Target, the chaperone NapD from Pseudomonadota: MSDKGHHHSGKTDGGNPRMSICSLVVYSKPEKVPAVSKQISAMEGVEINADSGDGRLVVSIDHPDRSHCSKMIMDMSAMKGVINTSLIYEYYE

Starting design, a minibinder of 85 residues: GKISIRPVIKEDHAVLYLDIITKSGREYRFKAETYFSEDEPMSEEEKKEYIEILKEGLREVAEENPDGTPKELMLRFMEMAMKLQ

The two are predicted to dock like this:
């Protein structure tokens, strides 16, 4: 147990991957960062991993539901003080 | 190798599609999505500037890491995004 931060999952599980982890950058006006940080820190499964000091927070979301990251991005983008939220990920098509 | 970055701008967000083709013909595909807030609206000029800066940053990471695996590229993309001007 310790399969974090990569795309592979247990081959024998009967459903979703054990954990769904995504990383994003939340950009806020500098004066709004304290309030935004407080709101983000209160969200379940969410950690702030880095703070640029000039309005950018690196945020990770660790949750068993694979669609959870999309929902959280929308919630973070709607927070007062947030200018934008960016997500980068690999996909297969 | 080839690097292609194609921005698509929509009403409330932008998506940049990255296609990377190595010399061996392997294709890696990434998306960079940026959602703009209604509460703190950016001007159209500011949005365009941000998207160009993001596009240039993604290109630099890919160019500097032509043999990078998807995991290595993802780390470098996130490092770049954290420092974005």
């Amino acid at each position: 147990m310790s399969d974090k931060g990569h795309h592979h999952s247990g081959k024998t599980d009967g459903g979703n991957p054990r954990m769904s982890i995504c990383s994003l950058v939340v950009y806020s006006k500098p004066e709004k960062v304290p309030a935004v940080s407080k709101q983000i820190s209160a969200m379940e499964g969410v950690e702030i991993n880095a703070d640029s000091g000039d309005g950018r927070l690196v945020v990770s979301i660790d949750h068993p539901d694979r669609s959870h990251c999309s929902k959280m991005i929308m919630d973070m983008s709607a927070m007062k003080g947030v200018i934008n939220t960016s997500l980068i990920y690999e996909y297969y098509e | 190798g080839k690097i292609s970055i194609r921005p698509v701008i929509k009403e409330d967000h932008a998506v940049l599609y990255l296609d990377i083709i190595t010399k061996s013909g392997r294709e890696y595909r990434f998306k960079a999505e940026t959602y703009f807030s209604e509460d703190e609206p950016m001007s159209e000029e500011e949005k365009k500037e941000y998207i160009e800066i993001l596009k240039e940053g993604l290109r630099e990471v890919a160019e500097e890491n032509p043999d990078g695996t998807p995991k290595e590229l993802m780390l470098r993309f996130m490092e770049m995004a954290m420092k974005l001007q």

The site centred on the target strand running from Ile83 to Glu90. The binder's third strand paired with it through backbone hydrogen bonds, while its second helix lay across target Ile88, Ser23, Leu24 and Val58. All structures and effects described here were predicted by models, and none was tested experimentally. Each trial was made on the best design so far, termed the baseline.

In the first trial, modelling suggested that changing binder Ala32 to Lys and Leu58 to Arg caused a large loss of affinity. Both original residues had lightly touched target Ile88, and Ala32 had also grazed target Leu87. The variant could not be placed reliably on the target. Long, charged side chains may have been hard to accommodate beside this hydrophobic patch, and the starting design remained the baseline.

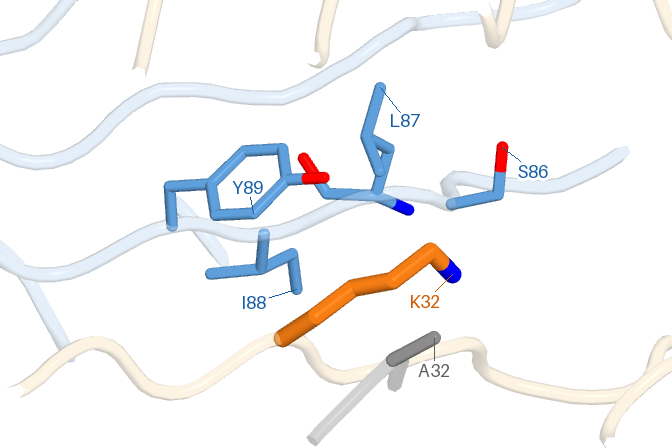
Binder Ala32 to Lys near target Ser86 to Tyr89, with the old side chain in gray, the new one in orange and target residues in blue. In every panel, a dashed line is a polar contact in that particular model; the discussion ignores those that don't recur across predictions.

With binder Leu54 changed to Arg and Lys71 to Glu, predicted recognition of the target improved. Leu54, in the first helix, had made no lasting contact, whereas Arg54 hydrogen-bonded to target Ser86; position 71 engaged the target in neither form. Among other shifts, binder Tyr50 gained a hydrogen bond to target Asn84, and binder Thr34 lost one to target Ser86. Arginine's reach plausibly suited this polar stretch, although its effect was not isolated. Both edits entered the baseline.

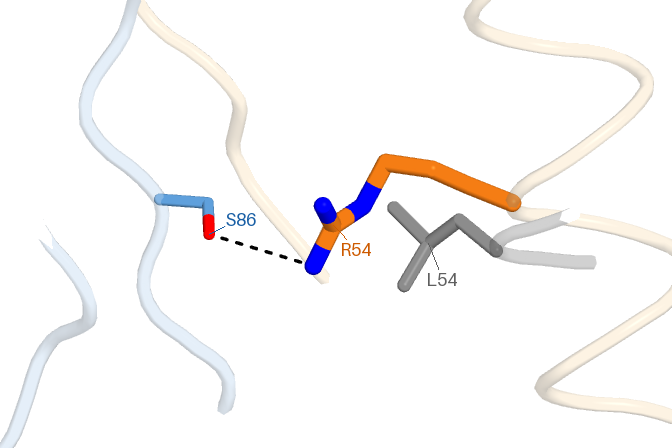
Binder Leu54 to Arg, with target Ser86.

For binder Lys31 to Ala, Ser37 to Asn and Lys83 to Arg, computed binding improved on the baseline. Ala31 preserved the contacts with target Tyr89 and Tyr91, and position 83 still had no stable partner. In the loop after the third strand, Ser37 had bonded to the backbone of target Val82 and Ile83. Asn37 kept those bonds, added others to the backbone of target Ser77 and Met79, and rested against Ser77 and Ala78. Its longer amide side chain offered a likely, though unproven, explanation. All three edits were carried forward.

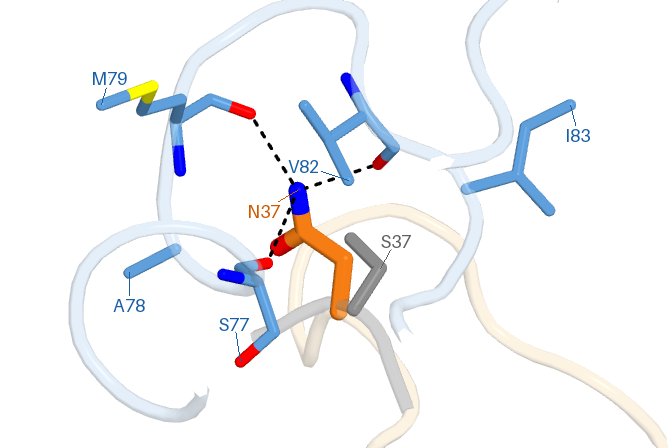
Binder Ser37 to Asn, with target Ser77, Ala78, Met79, Val82 and Ile83.

The next variant combined binder Met82 to Leu, Leu84 to Glu and Gln85 to Ile, and its predicted binding was weaker than the baseline's. Met82 had spanned target Val25, Ser52, Arg56 and Val58, of which leucine reached only Val58. Ile85 gave up the packing against target Arg56, and Glu84 found no partner. Looser packing around the binder's C terminus probably contributed, and the edits were dropped.

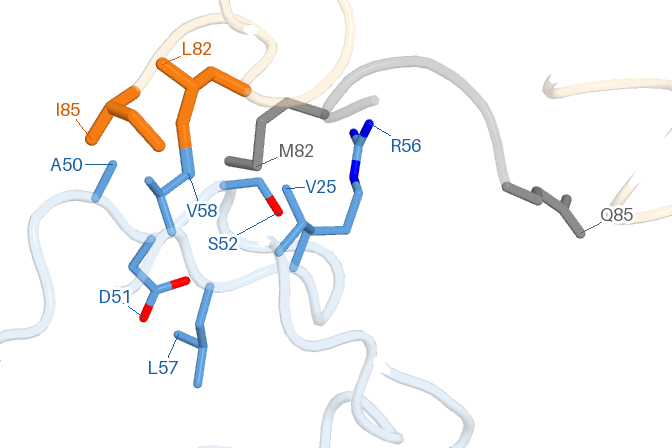
Binder Met82 to Leu and Gln85 to Ile, with target residues including Val25, Ser52, Arg56 and Val58.

Modelling suggested that, upon changing Ala32 to Ser, Met74 to Leu and Met78 to Ile, the binder roughly retained its affinity. Ser32 still grazed target Leu87 and Ile88, and Leu74 still lay against target Ile88 and Tyr89. Position 78 exchanged target Ser23 and Leu24 for Val58. A small residue in the strand and alternative hydrophobic residues on the helix thus seemed acceptable, but the baseline was kept.

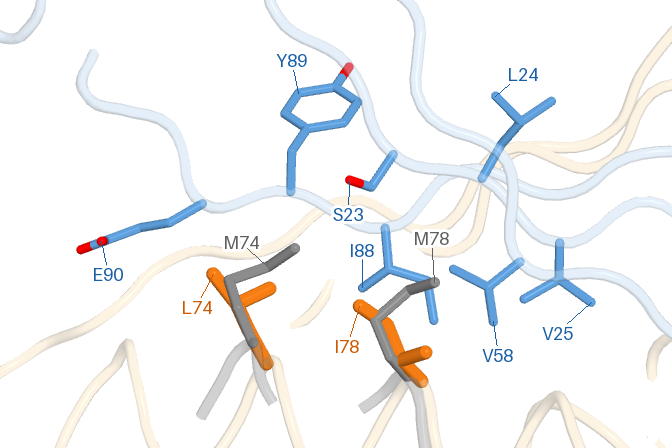
Binder Met78 to Ile and Met74 to Leu, with target residues including Ser23, Leu24, Val58, Ile88 and Tyr89.

In the variant with binder Glu33 to Arg, Tyr35 to His and Leu84 to Arg, predicted recognition was about equal to the baseline's. Strand pairing survived, but Arg33 lost the hydrogen bond and packing with target Tyr89, and His35 kept target Met74 while losing Ile73. Arg84 formed a salt bridge with target Asp54, which may have offset these losses. The edits were not adopted.

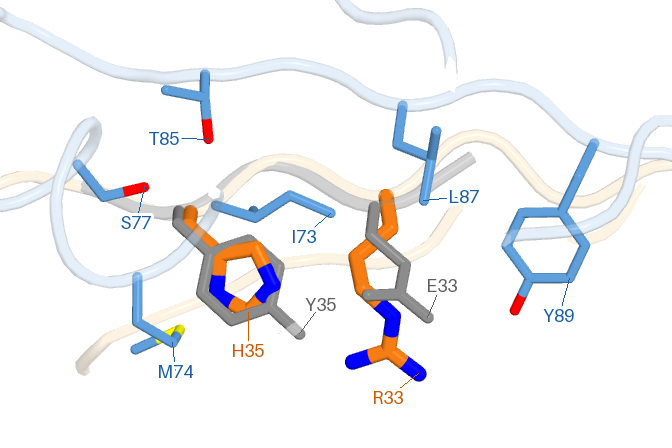
Binder Tyr35 to His and Glu33 to Arg, with target residues including Ile73, Met74, Leu87 and Tyr89.

For binder Phe36 to Met and Phe77 to Tyr, computed binding deteriorated sharply. Phe36 had only brushed target Ile83 and Asn84, while Phe77 had pressed on target Ile88. No dependable complex emerged for the variant, which was discarded. Burial of the added hydroxyl or disturbance of the binder's own core could have been responsible, but neither could be confirmed.

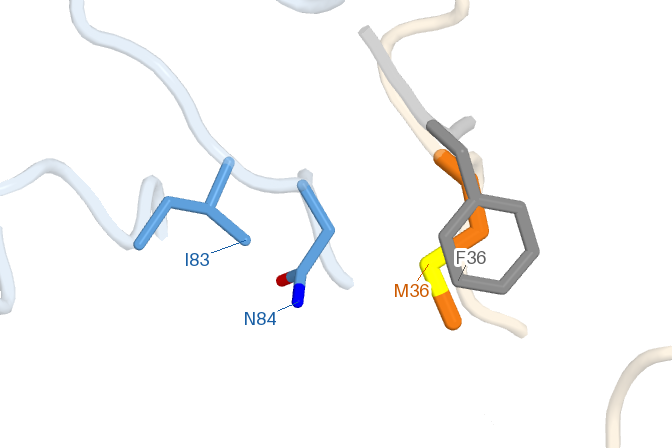
Binder Phe36 to Met, with target Ile83 and Asn84.

Binder Pro70 to Glu, Met78 to Ile and Met82 to Ile were assessed together, and binding was predicted to be weaker than the baseline's. Glu70 placed a negative charge beside target Glu90, and Ile78 made only glancing contacts. Ile82 gained a backbone hydrogen bond with target Arg56 but, like leucine earlier, packed against target Val58 alone. Because Ile78 had been tolerated in another combination, charge repulsion and the shorter reach at position 82 seemed the likelier causes. The baseline stood.

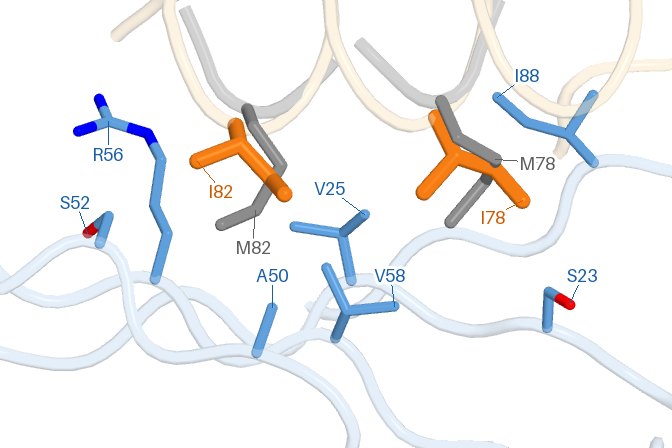
Binder Met82 to Ile and Met78 to Ile, with target residues including Ser23, Val25, Arg56, Val58 and Ile88.

Modelling indicated that changing binder Phe30 to Leu and Ala31 to Tyr greatly reduced affinity. Phe30 had lain against target Tyr89 and Glu90, whereas Leu30 met Ile88 and Glu90. Tyr31 kept the contacts of alanine, but binder Tyr17 and Arg29 both lost their hold on target Tyr91, including the backbone bond from Arg29. This end of the strand pairing appeared to have loosened, and neither edit was kept.

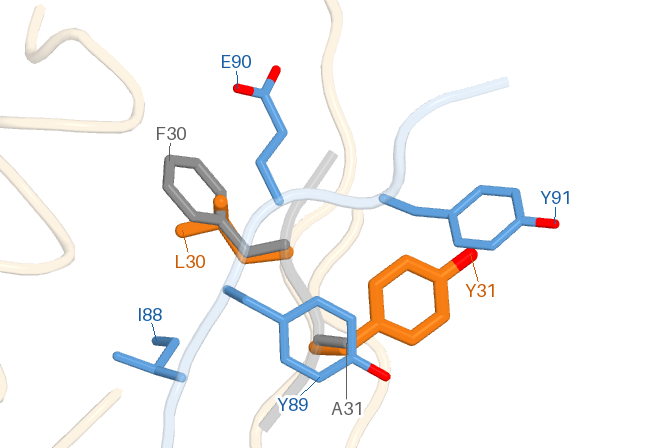
Binder Ala31 to Tyr and Phe30 to Leu, with target Ile88 to Tyr91.

With binder Tyr35 changed to Thr and Asn37 to Tyr, predicted recognition was far poorer than in the baseline. Thr35 hydrogen-bonded to target Ser77 and Thr85 but no longer covered target Ile73 and Met74. Tyr37 held target Ile83 but forfeited the bonds to the backbone of target Ser77, Met79 and Val82. The new polar contacts apparently could not replace both the ring's packing and the amide's network, and the variant was set aside.

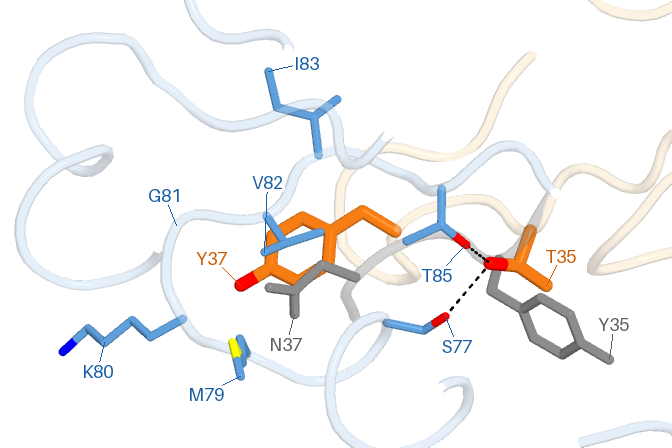
Binder Asn37 to Tyr and Tyr35 to Thr, with target residues including Ser77, Met79, Val82, Ile83 and Thr85.

For binder Ala31 to Lys and Met74 to Trp, computed binding persisted essentially unchanged. The restored lysine made the same contacts as alanine, suggesting that its earlier removal had mattered little. Trp74 traded packing against target Ile88 and Tyr89 for target His8 and Ser23, and hydrogen-bonded to the Ile88 backbone. This helix position seemed to have room for a large ring, but the baseline was not replaced.

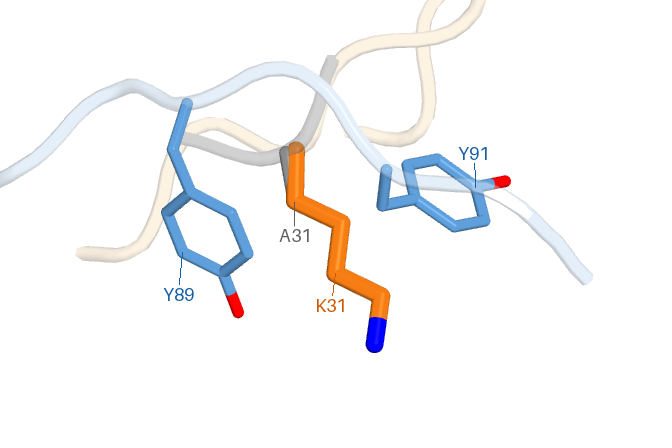
Binder Ala31 to Lys, with target Tyr89 and Tyr91.

Another trial combined binder Phe30 to Leu, Ala31 to Val and Tyr35 to Phe, and expected binding was weaker than the baseline's. Leu30 again shifted from target Tyr89 to Ile88, and binder Tyr17 again lost target Tyr91. Val31 preserved the existing contacts, while Phe35 kept target Ile73 and exchanged target Met74 for Leu87. The recurring pattern cast suspicion on Leu30 without isolating it, and the edits were dropped.

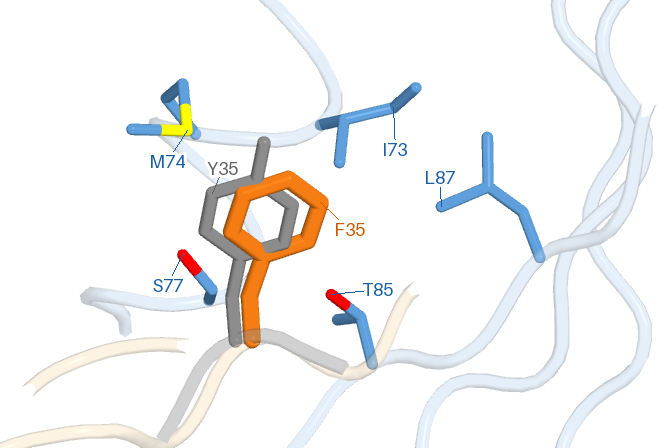
Binder Tyr35 to Phe, with target Ile73, Met74, Ser77, Thr85 and Leu87.

Modelling suggested that, upon changing Glu40 to Val, Met74 to Leu and Met82 to Phe, the binder kept about the same affinity. Val40 lost the salt bridge to target Lys29, and Leu74 again reproduced the methionine's contacts. Unlike leucine or isoleucine, Phe82 covered target Val25, Ser52, Arg56 and Val58, and it added a backbone bond to Arg56. Either the salt bridge mattered little or gains elsewhere balanced its loss. The baseline was retained.

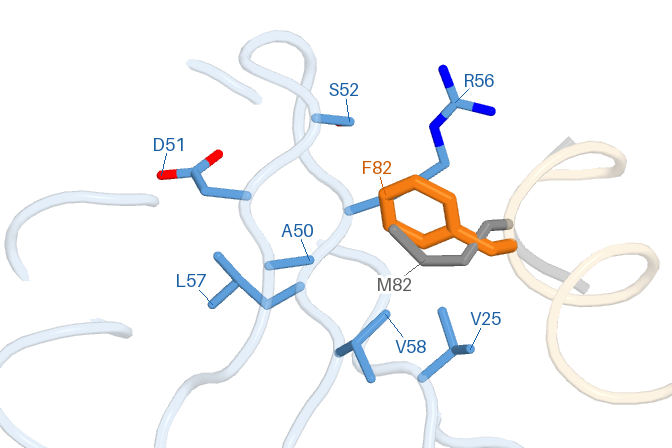
Binder Met82 to Phe, with target residues including Val25, Ser52, Arg56 and Val58.

In the variant with binder Tyr17 to Val, Leu84 to Asp and Gln85 to Asp, predicted recognition was much poorer. Val17, in the second strand, scarcely reached target Tyr91, against which the tyrosine had rested. Asp84 made a backbone hydrogen bond with target Arg56, but Asp85 largely lost the glutamine's contact there, and neither formed a salt bridge. Lost aromatic packing, or acidic groups near target Asp54, might have been responsible. The edits were rejected.

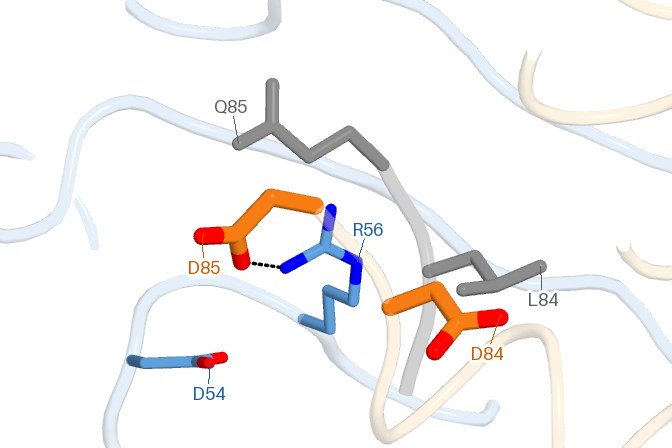
Binder Gln85 to Asp and Leu84 to Asp, with target Asp54 and Arg56.

For binder Phe30 to His, Thr34 to Tyr and Met78 to Ser, computed binding fell far below the baseline. Phe30 had contacted target Tyr89 and Glu90, Thr34 target Asn84, and Met78 target Ser23 and Leu24. The variant's position on the target was too uncertain for new contacts to be read. Replacing two hydrophobic residues while adding bulk to the strand may have harmed the interface or the fold, and none of the edits was kept.

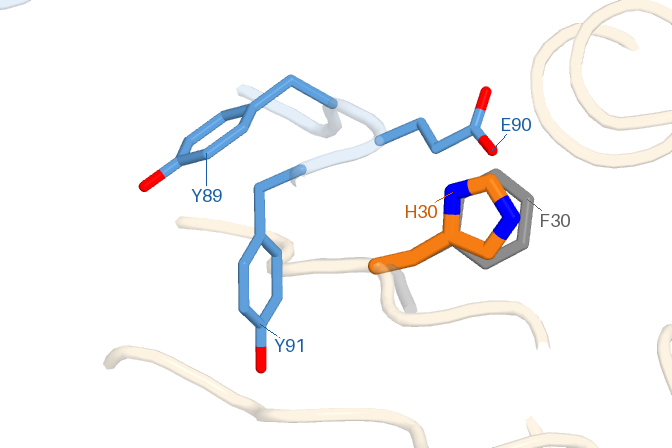
Binder Phe30 to His, with the variant superimposed on the baseline's pose beside target Tyr89, Glu90 and Tyr91.

Binder Phe30 to Glu and Glu33 to Met were assessed together, and predicted binding was far weaker than the baseline's. Glu30 made no lasting contact, perhaps because target Glu90 repelled it. Met33 stayed paired with target Leu87 but lost target Tyr89. Binder Ala31 also stopped packing against Tyr89, and binder Arg29 parted from target Tyr91, again suggesting a frayed strand end. The baseline was left unchanged.

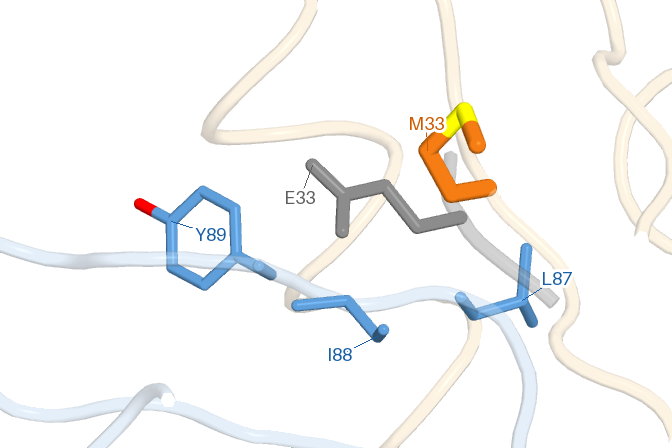
Binder Glu33 to Met, with target Leu87, Ile88 and Tyr89.

The best design overall came from the third trial. It carried Lys31 to Ala, Ser37 to Asn, Leu54 to Arg, Lys71 to Glu and Lys83 to Arg, and was predicted to bind far better than the starting design, through a confidently modelled interface.

Final design: GKISIRPVIKEDHAVLYLDIITKSGREYRFAAETYFNEDEPMSEEEKKEYIEIRKEGLREVAEENPDGTPEELMLRFMEMAMRLQ

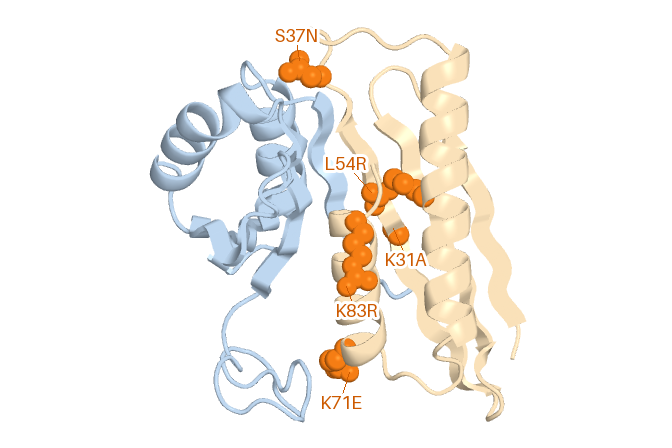
The final complex, with the target in pale blue, the binder in pale orange and side chains that differ from the start as orange spheres.

Taken together, the predictions favored a binder strand whose positions 29, 31, 33 and 35 paired with the backbone of target Tyr91, Tyr89, Leu87 and Thr85. Because edits always came in groups, the side-chain preferences remained inferences. They pointed to aromatic residues at binder positions 17, 30 and 35, and to asparagine at 37 for bonding to the target backbone around Ser77 to Val82. Binder Arg54 and Glu71 accompanied a predicted gain, although neither was among the final design's main contacts.

On the binder's second helix, the predictions favored phenylalanine at 77 against target Ile88, and methionine or phenylalanine at 82 to span target Val25 and Val58. Binder position 74 tolerated leucine or tryptophan, and 32 appeared best kept small. The changes to avoid, on this evidence, were replacing binder Phe30, shortening position 82 to leucine or isoleucine, crowding long charged side chains beside target Ile88, and placing acidic residues next to target Glu90 or at the binder's C terminus.